The target is a reverse transcriptase N-terminal domain-containing protein from Oscillatoriales.

Target sequence: MNMPKSDSIENTEGWRSINWRQVEKYVFKLQKRIYAASRCGDIKRVRKLQQTLMRSWSNRVLAVRRVTQDKALN

Starting binder sequence: QRLSPEERERARKIALIFRIISSNERFVLAEASGQPERAERARRAIRRYAERFERSGRPPTPEETRFLERLLRSIA

Computed backbone of the complex, before any changes:
């Protein structure tokens, strides 16, 4: 997934230009992989995927949206 | 282009929450990798951004308050 050039979302253009469908798709895909690994008992894979999810830019911007309750999104 | 007061406050809130979340990731990674100096720098950054968030503009919403309280407790 192509991320904005800046790690910051300080300006309105950066925040408003986020492709929320792609962000949600990426996070959902990782969550499904975590669930599948958990059902298989693959603990090392669960931990690795959880770290990947936690570090992802996509998960961060979703968390910001959730906390700030930005109704302008989607 | 000129943002309204409400738009400026919204942008500021979003940016601060993003910085808090990013700093918390650095804190968690530093703790997991046994890097206490980095963990402390991240903890201080989180506290500074949270203080700024609480003093800026309008009071935090209930969701924002819950987020900050839980996060600040987790790094204590």
């Amino acid at each position: 997934m192509n991320m904005p050039k800046s790690d910051s979302i300080e300006n309105t253009e950066g925040w408003r230009s986020i492709n929320w469908r792609q962000v949600e798709k990426y996070v959902f895909k990782l969550q499904k992989r975590i669930y599948a690994a958990s059902r298989c008992g693959d603990i090392k894979r669960v931990r690795k995927l959880q770290q990947t999810l936690m570090r992802s830019w996509s998960n961060r911007v979703l968390a910001v949206r959730r906390v700030t309750q930005d109704k302008a999104l989607n | 282009q000129r943002l309204s007061p409400e738009e400026r406050e919204r942008a500021r809130k979003i940016a601060l929450i993003f910085r808090i979340i990013s700093s918390n990731e650095r804190f968690v990674l530093a703790e997991a990798s046994g890097q206490p100096e980095r963990a402390e720098r991240a903890r201080r950054a989180i506290r500074r951004y949270a203080e700024r968030f609480e003093r800026s503009g309008r009071p935090p919403t209930p969701e924002e308050t819950r987020f900050l309280e839980r996060l600040l407790r987790s790094i204590a």

Every structure here is a computed model of the two proteins together, and every binding outcome is a prediction drawn from those models, not a measurement.

## Trial 1: Positions 3, 7 and 14

We begin with isoleucine in place of both Leu3 and Glu7, and threonine in place of Ile14. The binder's Leu3, in a loop, rests on target Thr12. In the first helix, Glu7 forms a salt bridge with target Arg16, and Ile14 lies against target Ile9 and Trp15.

This variant is predicted to bind worse, so the starting design remains our baseline. Ile3 only grazes Thr12, Ile7 meets Arg16 without a charge to pair with it, and Thr14 touches Trp15 and Val64 but not Ile9. Losing the salt bridge or some hydrophobic surface could be responsible, but we cannot separate them.

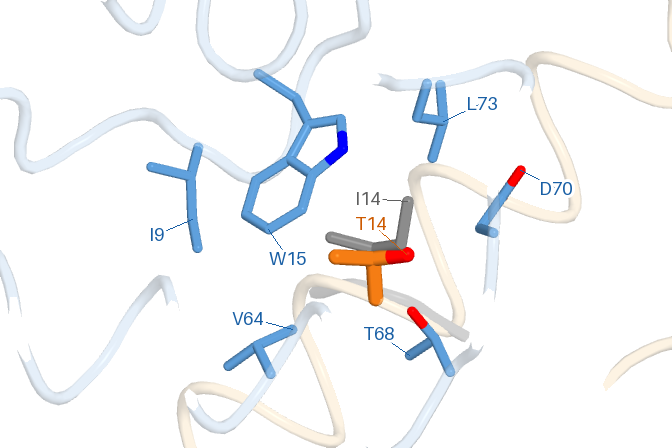
Threonine in place of Ile14 near target Ile9, Trp15 and Val64, with the old side chain gray, the new one orange and target residues blue. These views use one predicted model apiece and draw its polar contacts as dashes; the discussion ignores those that don't recur across predictions.

## Trial 2: Position 29

Next comes glutamine in place of Leu29, a first-helix residue that leans on target Arg55.

The modelled interaction gets stronger, and this becomes the baseline. Gln29 keeps the Arg55 contact, and a polar amide may suit that charged neighbor better than leucine does. Elsewhere, binder Ala11 reaches target Thr12, while binder Ile14 leaves Ile9, Val28 leaves Met54, and Glu25 loses its salt bridge to Arg60. The contacts alone do not explain the gain.

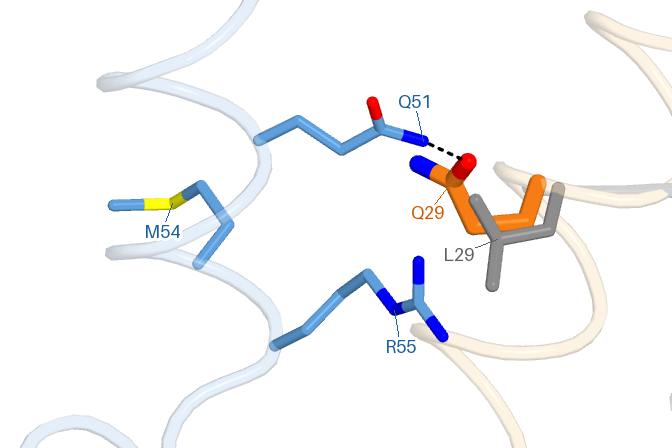
Glutamine in place of Leu29, with target Gln51, Met54 and Arg55.

## Trial 3: Position 10

Now we put phenylalanine in place of Arg10, which reaches from the first helix to form a salt bridge with target Asp70.

The calculation strongly disfavors it, and we keep the baseline. The binder can no longer be placed reliably, so we have no new contacts to read. Plausibly, a nonpolar ring is a poor substitute for a positive charge beside an aspartate.

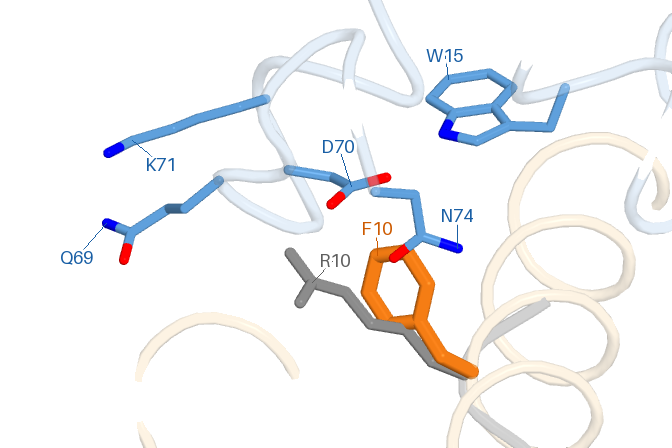
Phenylalanine in place of Arg10, with the variant laid onto the earlier design's pose, near target Gln69, Asp70 and Lys71.

## Trial 4: Position 64

In the binder's third helix, we try phenylalanine in place of Glu64, which sits against target Val67.

The change is predicted to be strongly deleterious and is dropped. Phe64 still touches Val67, and binder Thr61 gains a hydrogen bond to that valine's backbone, but binder Ile17 loses both Val67 and Thr68. The bulky ring may disturb how the first helix seats.

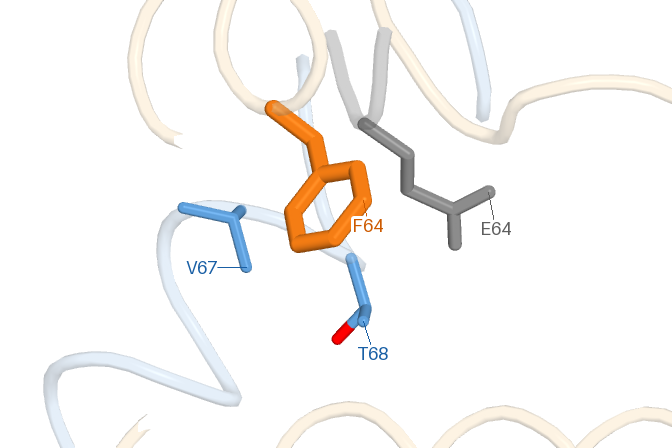
Phenylalanine in place of Glu64, with target Val67 and Thr68.

## Trial 5: Positions 17, 40 and 63

Here we have leucine in place of Ile17, arginine in place of Glu40 and aspartate in place of Glu63. Ile17, in the first helix, contacts target Val64, Val67 and Thr68. Glu40, in the second, makes no lasting contact, and Glu63, in the third, brushes target Val67 and Gln69.

The combination is predicted to bind better, and we carry all three changes forward. Leu17 rests on Val64, Arg40 stays clear of the target, and Asp63 lies near target Asp70, where the negative charges would ordinarily repel. Leucine's greater helix preference might help, but the contacts offer no clear explanation, and no single change can take the credit.

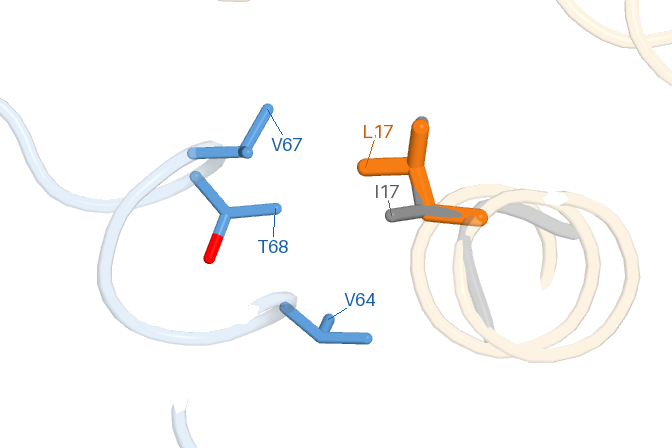
Leucine in place of Ile17, with target Val64, Val67 and Thr68.

## Trial 6: Positions 25 and 54

We now try alanine in place of Glu25 and leucine in place of Glu54. Glu25, in the first helix, touches target Met54, while the binder's Glu54, in the second helix, has no regular partner on the target.

The calculation favors this pair, which joins the baseline. Ala25 keeps the Met54 contact and binder Val28 regains it, although Gln29 eases away from target Arg55. Leu54 does not engage the target. A small, uncharged side chain may let the helix settle against the methionine, though Leu54 could also contribute indirectly.

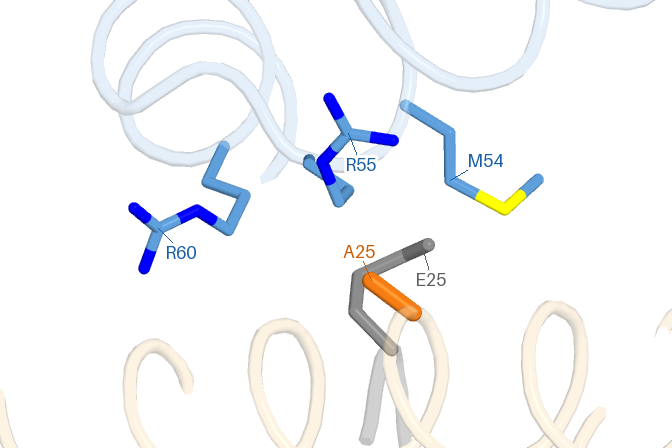
Alanine in place of Glu25, with target Met54, Arg55 and Arg60.

## Trial 7: Positions 15 and 18

Take valine in place of Ala15 and arginine in place of Phe18, both in the first helix. Ala15 touches target Glu10, and Phe18 nestles among target Ile9, Trp57, Arg60, Val61 and Val64.

The modelled interaction gets much weaker, so neither change stays. The binder docks differently, with Val15 off the target and Arg18 against target Leu53. A positive charge probably fits badly in a largely hydrophobic site that already includes an arginine, though the valine may share the blame.

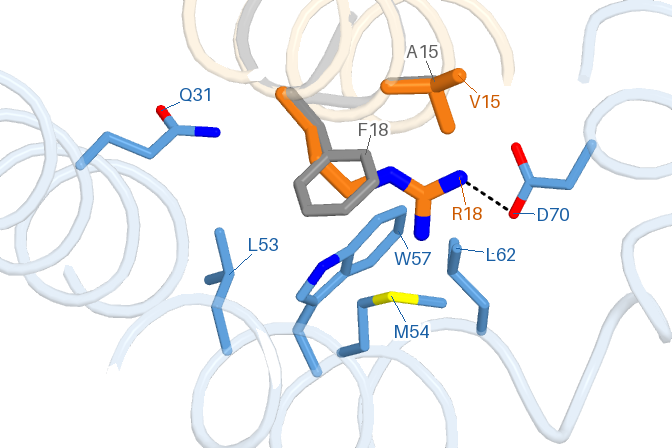
Arginine in place of Phe18 and valine in place of Ala15, with the old binder laid onto the new pose, near target Leu53, Met54 and Trp57.

## Trial 8: Positions 18, 29 and 63

This trial has tryptophan in place of Phe18, tyrosine in place of Gln29 and glutamate in place of Asp63. Phe18 occupies the site around target Trp57, Gln29 skims target Gln51 and Arg55, and Asp63 is near target Asp70.

We get a variant predicted to bind far worse, and the baseline holds. The binder slides, leaving Trp18 against Met54, Trp57 and Val61 but away from Ile9, Arg60 and Val64. Neither Tyr29 nor Glu63 holds a contact. Tryptophan may be too large for the site, although it is not tested alone.

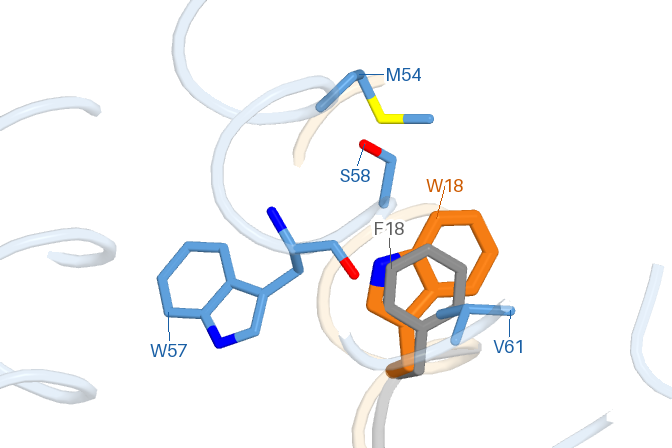
Tryptophan in place of Phe18, with the old binder laid onto the new pose, near target Met54, Trp57 and Val61.

## Trial 9: Position 3

We return to isoleucine in place of Leu3, this time by itself. Leu3 lies against target Thr12.

The change is predicted to be neutral, and leucine stays. Ile3 makes only glancing contact with Thr12, so close packing here seems to matter little. That hints that the loss in trial 1 came from position 7 or 14, though the baseline has since changed.

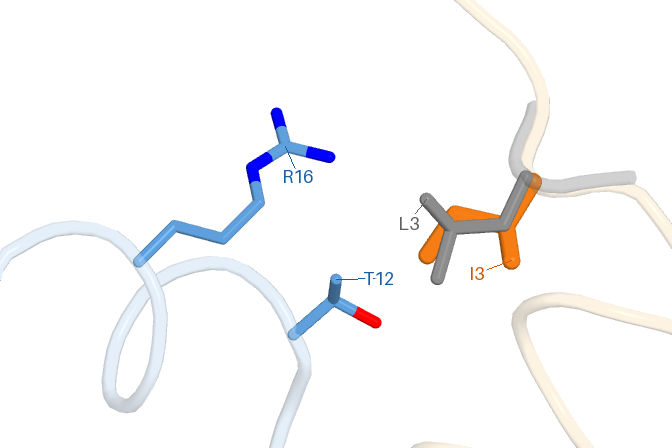
Isoleucine in place of Leu3, with target Thr12 and Arg16.

## Trial 10: Positions 21 and 25

Now consider leucine in place of both Ile21 and Ala25. Along the first helix, Ile21 fits against target Arg60, Ala63 and Val64, and Ala25 against target Met54.

The pair is heavily disfavored by the calculation and is discarded. Leu21 retains only Arg60, while Leu25 spreads across Met54, Arg55 and Arg60. Binder Phe18 loses target Val64, and binder Val28 loses Met54. Extra bulk at 25, altered branching at 21, or both may lift the helix from its hydrophobic partners.

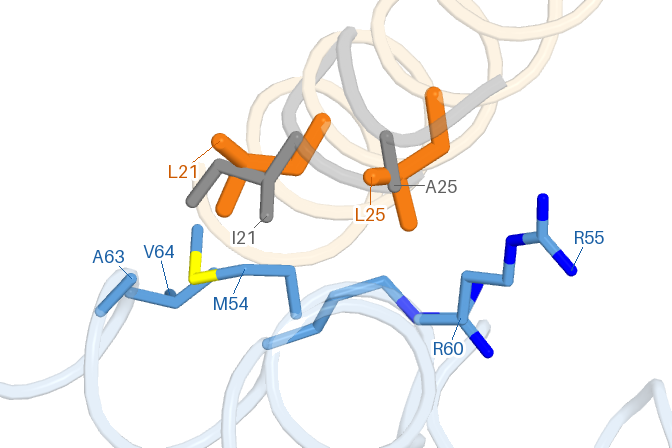
Leucine in place of Ile21 and Ala25, with target Met54, Arg55, Arg60, Ala63 and Val64.

## Trial 11: Position 25

Here the only change is methionine in place of Ala25, the neighbor of target Met54.

The modelled interaction gets weaker, so we keep alanine. Met25 lies against target Arg55 instead of Met54. Together with the glutamate and leucine we have seen here, this suggests that the position suits a small side chain.

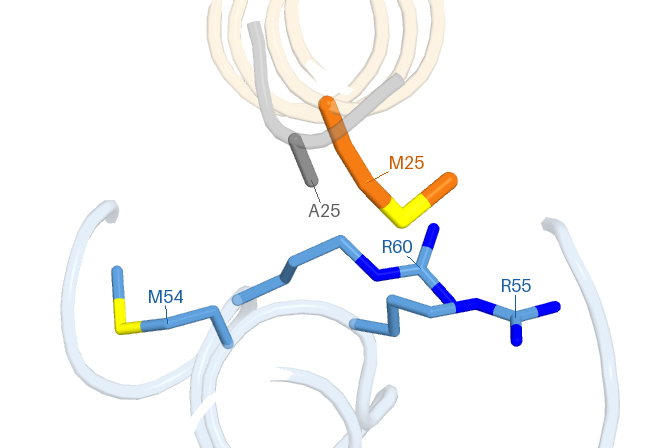
Methionine in place of Ala25, with target Met54, Arg55 and Arg60.

## Trial 12: Position 7

We try proline in place of Glu7, early in the first helix. In the current baseline, Glu7 just brushes target Thr12 and no longer pairs with Arg16.

Predicted binding is essentially unchanged, and the baseline stands. Pro7 makes no lasting contact, and binder Leu3 comes off Thr12. Proline is often tolerated near the start of a helix, and this end of the binder appears to contribute little at this stage.

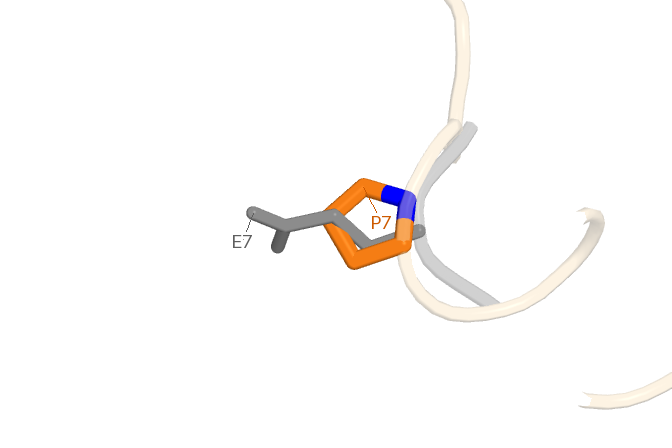
Proline in place of Glu7, with no target residue close enough to be drawn.

## Trial 13: Positions 17 and 29

Next we combine isoleucine in place of Leu17 with tyrosine in place of Gln29. Leu17 now rests on target Val64 and Val67, while Gln29 lightly touches target Gln51 and Arg55.

The calculation comes out strongly against this variant, and we set it aside. The binder takes up another position, with Ile17 on target Trp20 and Trp57, and Tyr29 on target Ile43 and Val46. Earlier designs carry Ile17 at the original site, so suspicion falls more on the tyrosine, which also accompanies the displacement in trial 8.

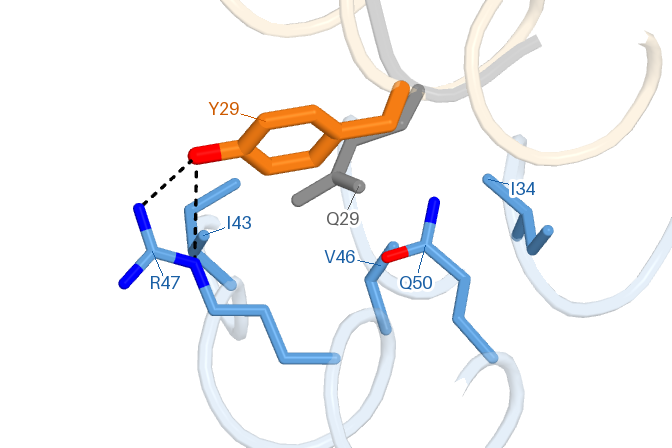
Tyrosine in place of Gln29, with the old binder laid onto the new pose, near target Ile43, Val46 and Arg47.

## Trial 14: Positions 3, 28 and 67

The changes are asparagine in place of Leu3, leucine in place of Val28 and tyrosine in place of Phe67. Leu3 contacts target Thr12, Val28 contacts target Met54, and Phe67, in the third helix, contacts target Val67.

Together they are predicted to be highly deleterious, and none is kept. The binder moves, leaving only faint contacts: Asn3 with target Thr68, Leu28 with Gln31, Ile34 and Tyr35, and Tyr67 with Glu24 and Val27. Added bulk at 28 or a hydroxyl at 67 could upset the nonpolar fit, but we cannot assign the loss.

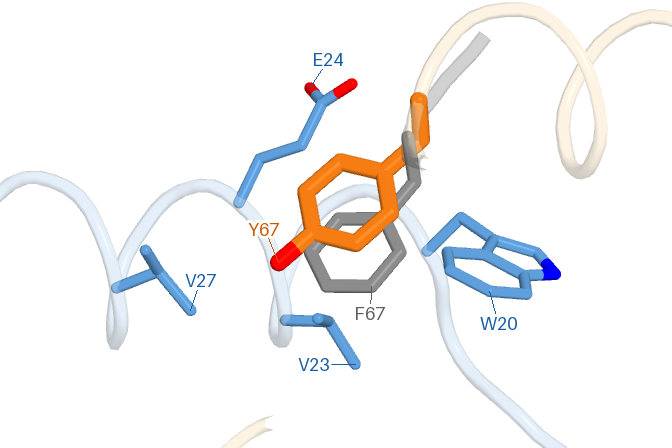
Tyrosine in place of Phe67, with the old binder laid onto the new pose, near target Trp20, Glu24 and Val27.

## Trial 15: Positions 3 and 10

We test valine in place of Leu3 and tyrosine in place of Arg10. Leu3 sits on target Thr12, and Arg10, no longer bridged to Asp70, grazes target Thr68.

This design is predicted to bind much worse and is not adopted. It docks in a new way, with Val3 free of the target and Tyr10 against target Trp20 and Glu24. Recalling trial 3, we might suspect the aromatic ring, since Arg10 has no salt bridge to lose here.

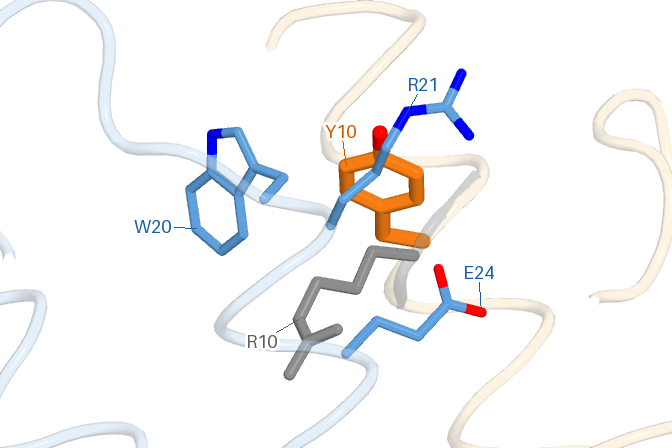
Tyrosine in place of Arg10, with the old binder laid onto the new pose, near target Trp20, Arg21 and Glu24.

## Trial 16: Positions 10, 15 and 32

Within the first helix, we put tyrosine in place of Arg10, serine in place of Ala15 and leucine in place of Ala32. Arg10 and Ala32 lightly touch target Thr68 and Gln51, respectively, and Ala15 rests on target Glu10.

The modelled interaction weakens sharply, leaving the baseline as it is. The binder is displaced: Tyr10 meets target Arg16 and Trp20, Leu32 meets Ser38 and Val46, and Ser15 has no steady partner. Binder Leu3 leaves Thr12, and binder Arg19 loses its salt bridge to Glu10. The ring at 10 may again favor a competing placement, though the other changes could contribute.

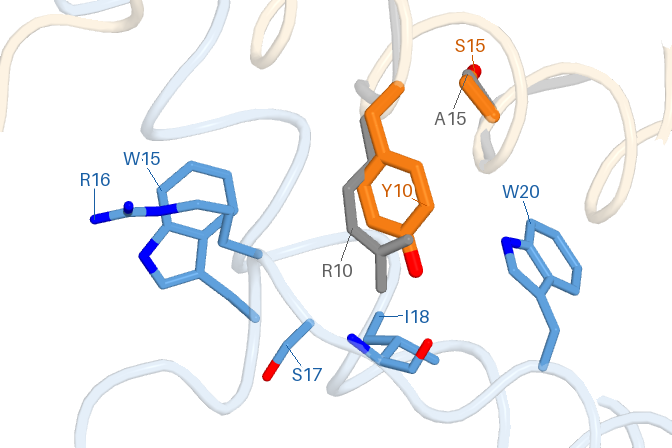
Tyrosine in place of Arg10 and serine in place of Ala15, with the old binder laid onto the new pose, near target Trp15, Arg16 and Trp20.

## What the predictions favor

The best design is the one from trial 6, carrying Leu17, Ala25, Gln29, Arg40, Leu54 and Asp63. Its interface is confidently modelled, and it is predicted to bind far better than the start.

Final binder sequence: QRLSPEERERARKIALLFRIISSNARFVQAEASGQPERARRARRAIRRYAERFLRSGRPPTPDETRFLERLLRSIA

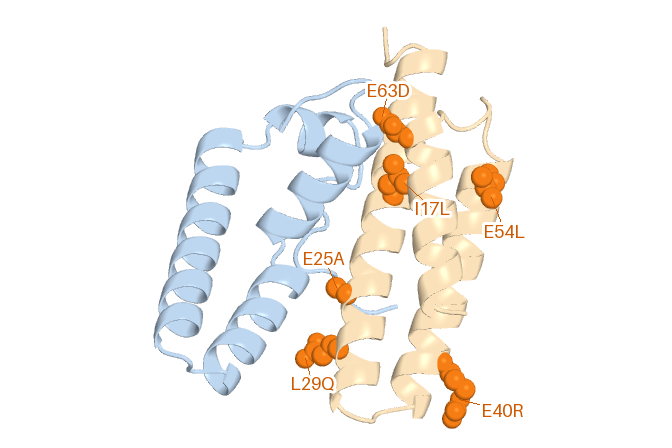
The whole final complex, with the target pale blue, the binder pale orange and side chains that differ from the start shown as orange spheres.

The predictions favor a closely fitting hydrophobic face on the binder's first helix. Phe18 sits at its center, among target Ile9, Trp57, Arg60, Val61 and Val64. Aliphatic side chains flank it: Ile14 on target Trp15, Leu17 on Val64 and Val67, and Ile21 on Arg60, Ala63 and Val64. Compact Ala25 and Val28 cover target Met54, and the third helix brings Glu64 and Phe67 against target Val67.

Around that face, the favored design uses polar side chains. Binder Arg19 pairs with target Glu10, which Ala15 also touches, and Ser22 hydrogen bonds to target Arg60. Glutamine is preferred to leucine at 29, while positions 3 and 7 tolerate some variation.

The calculations argue against aromatic rings at binder positions 10 and 64 and long side chains at 25. Less certainly, because these come only in combinations, they disfavor tyrosine at 29 and either a charge or a larger ring at 18. Overall, they favor keeping the hydrophobic face snug and added bulk away from its edges.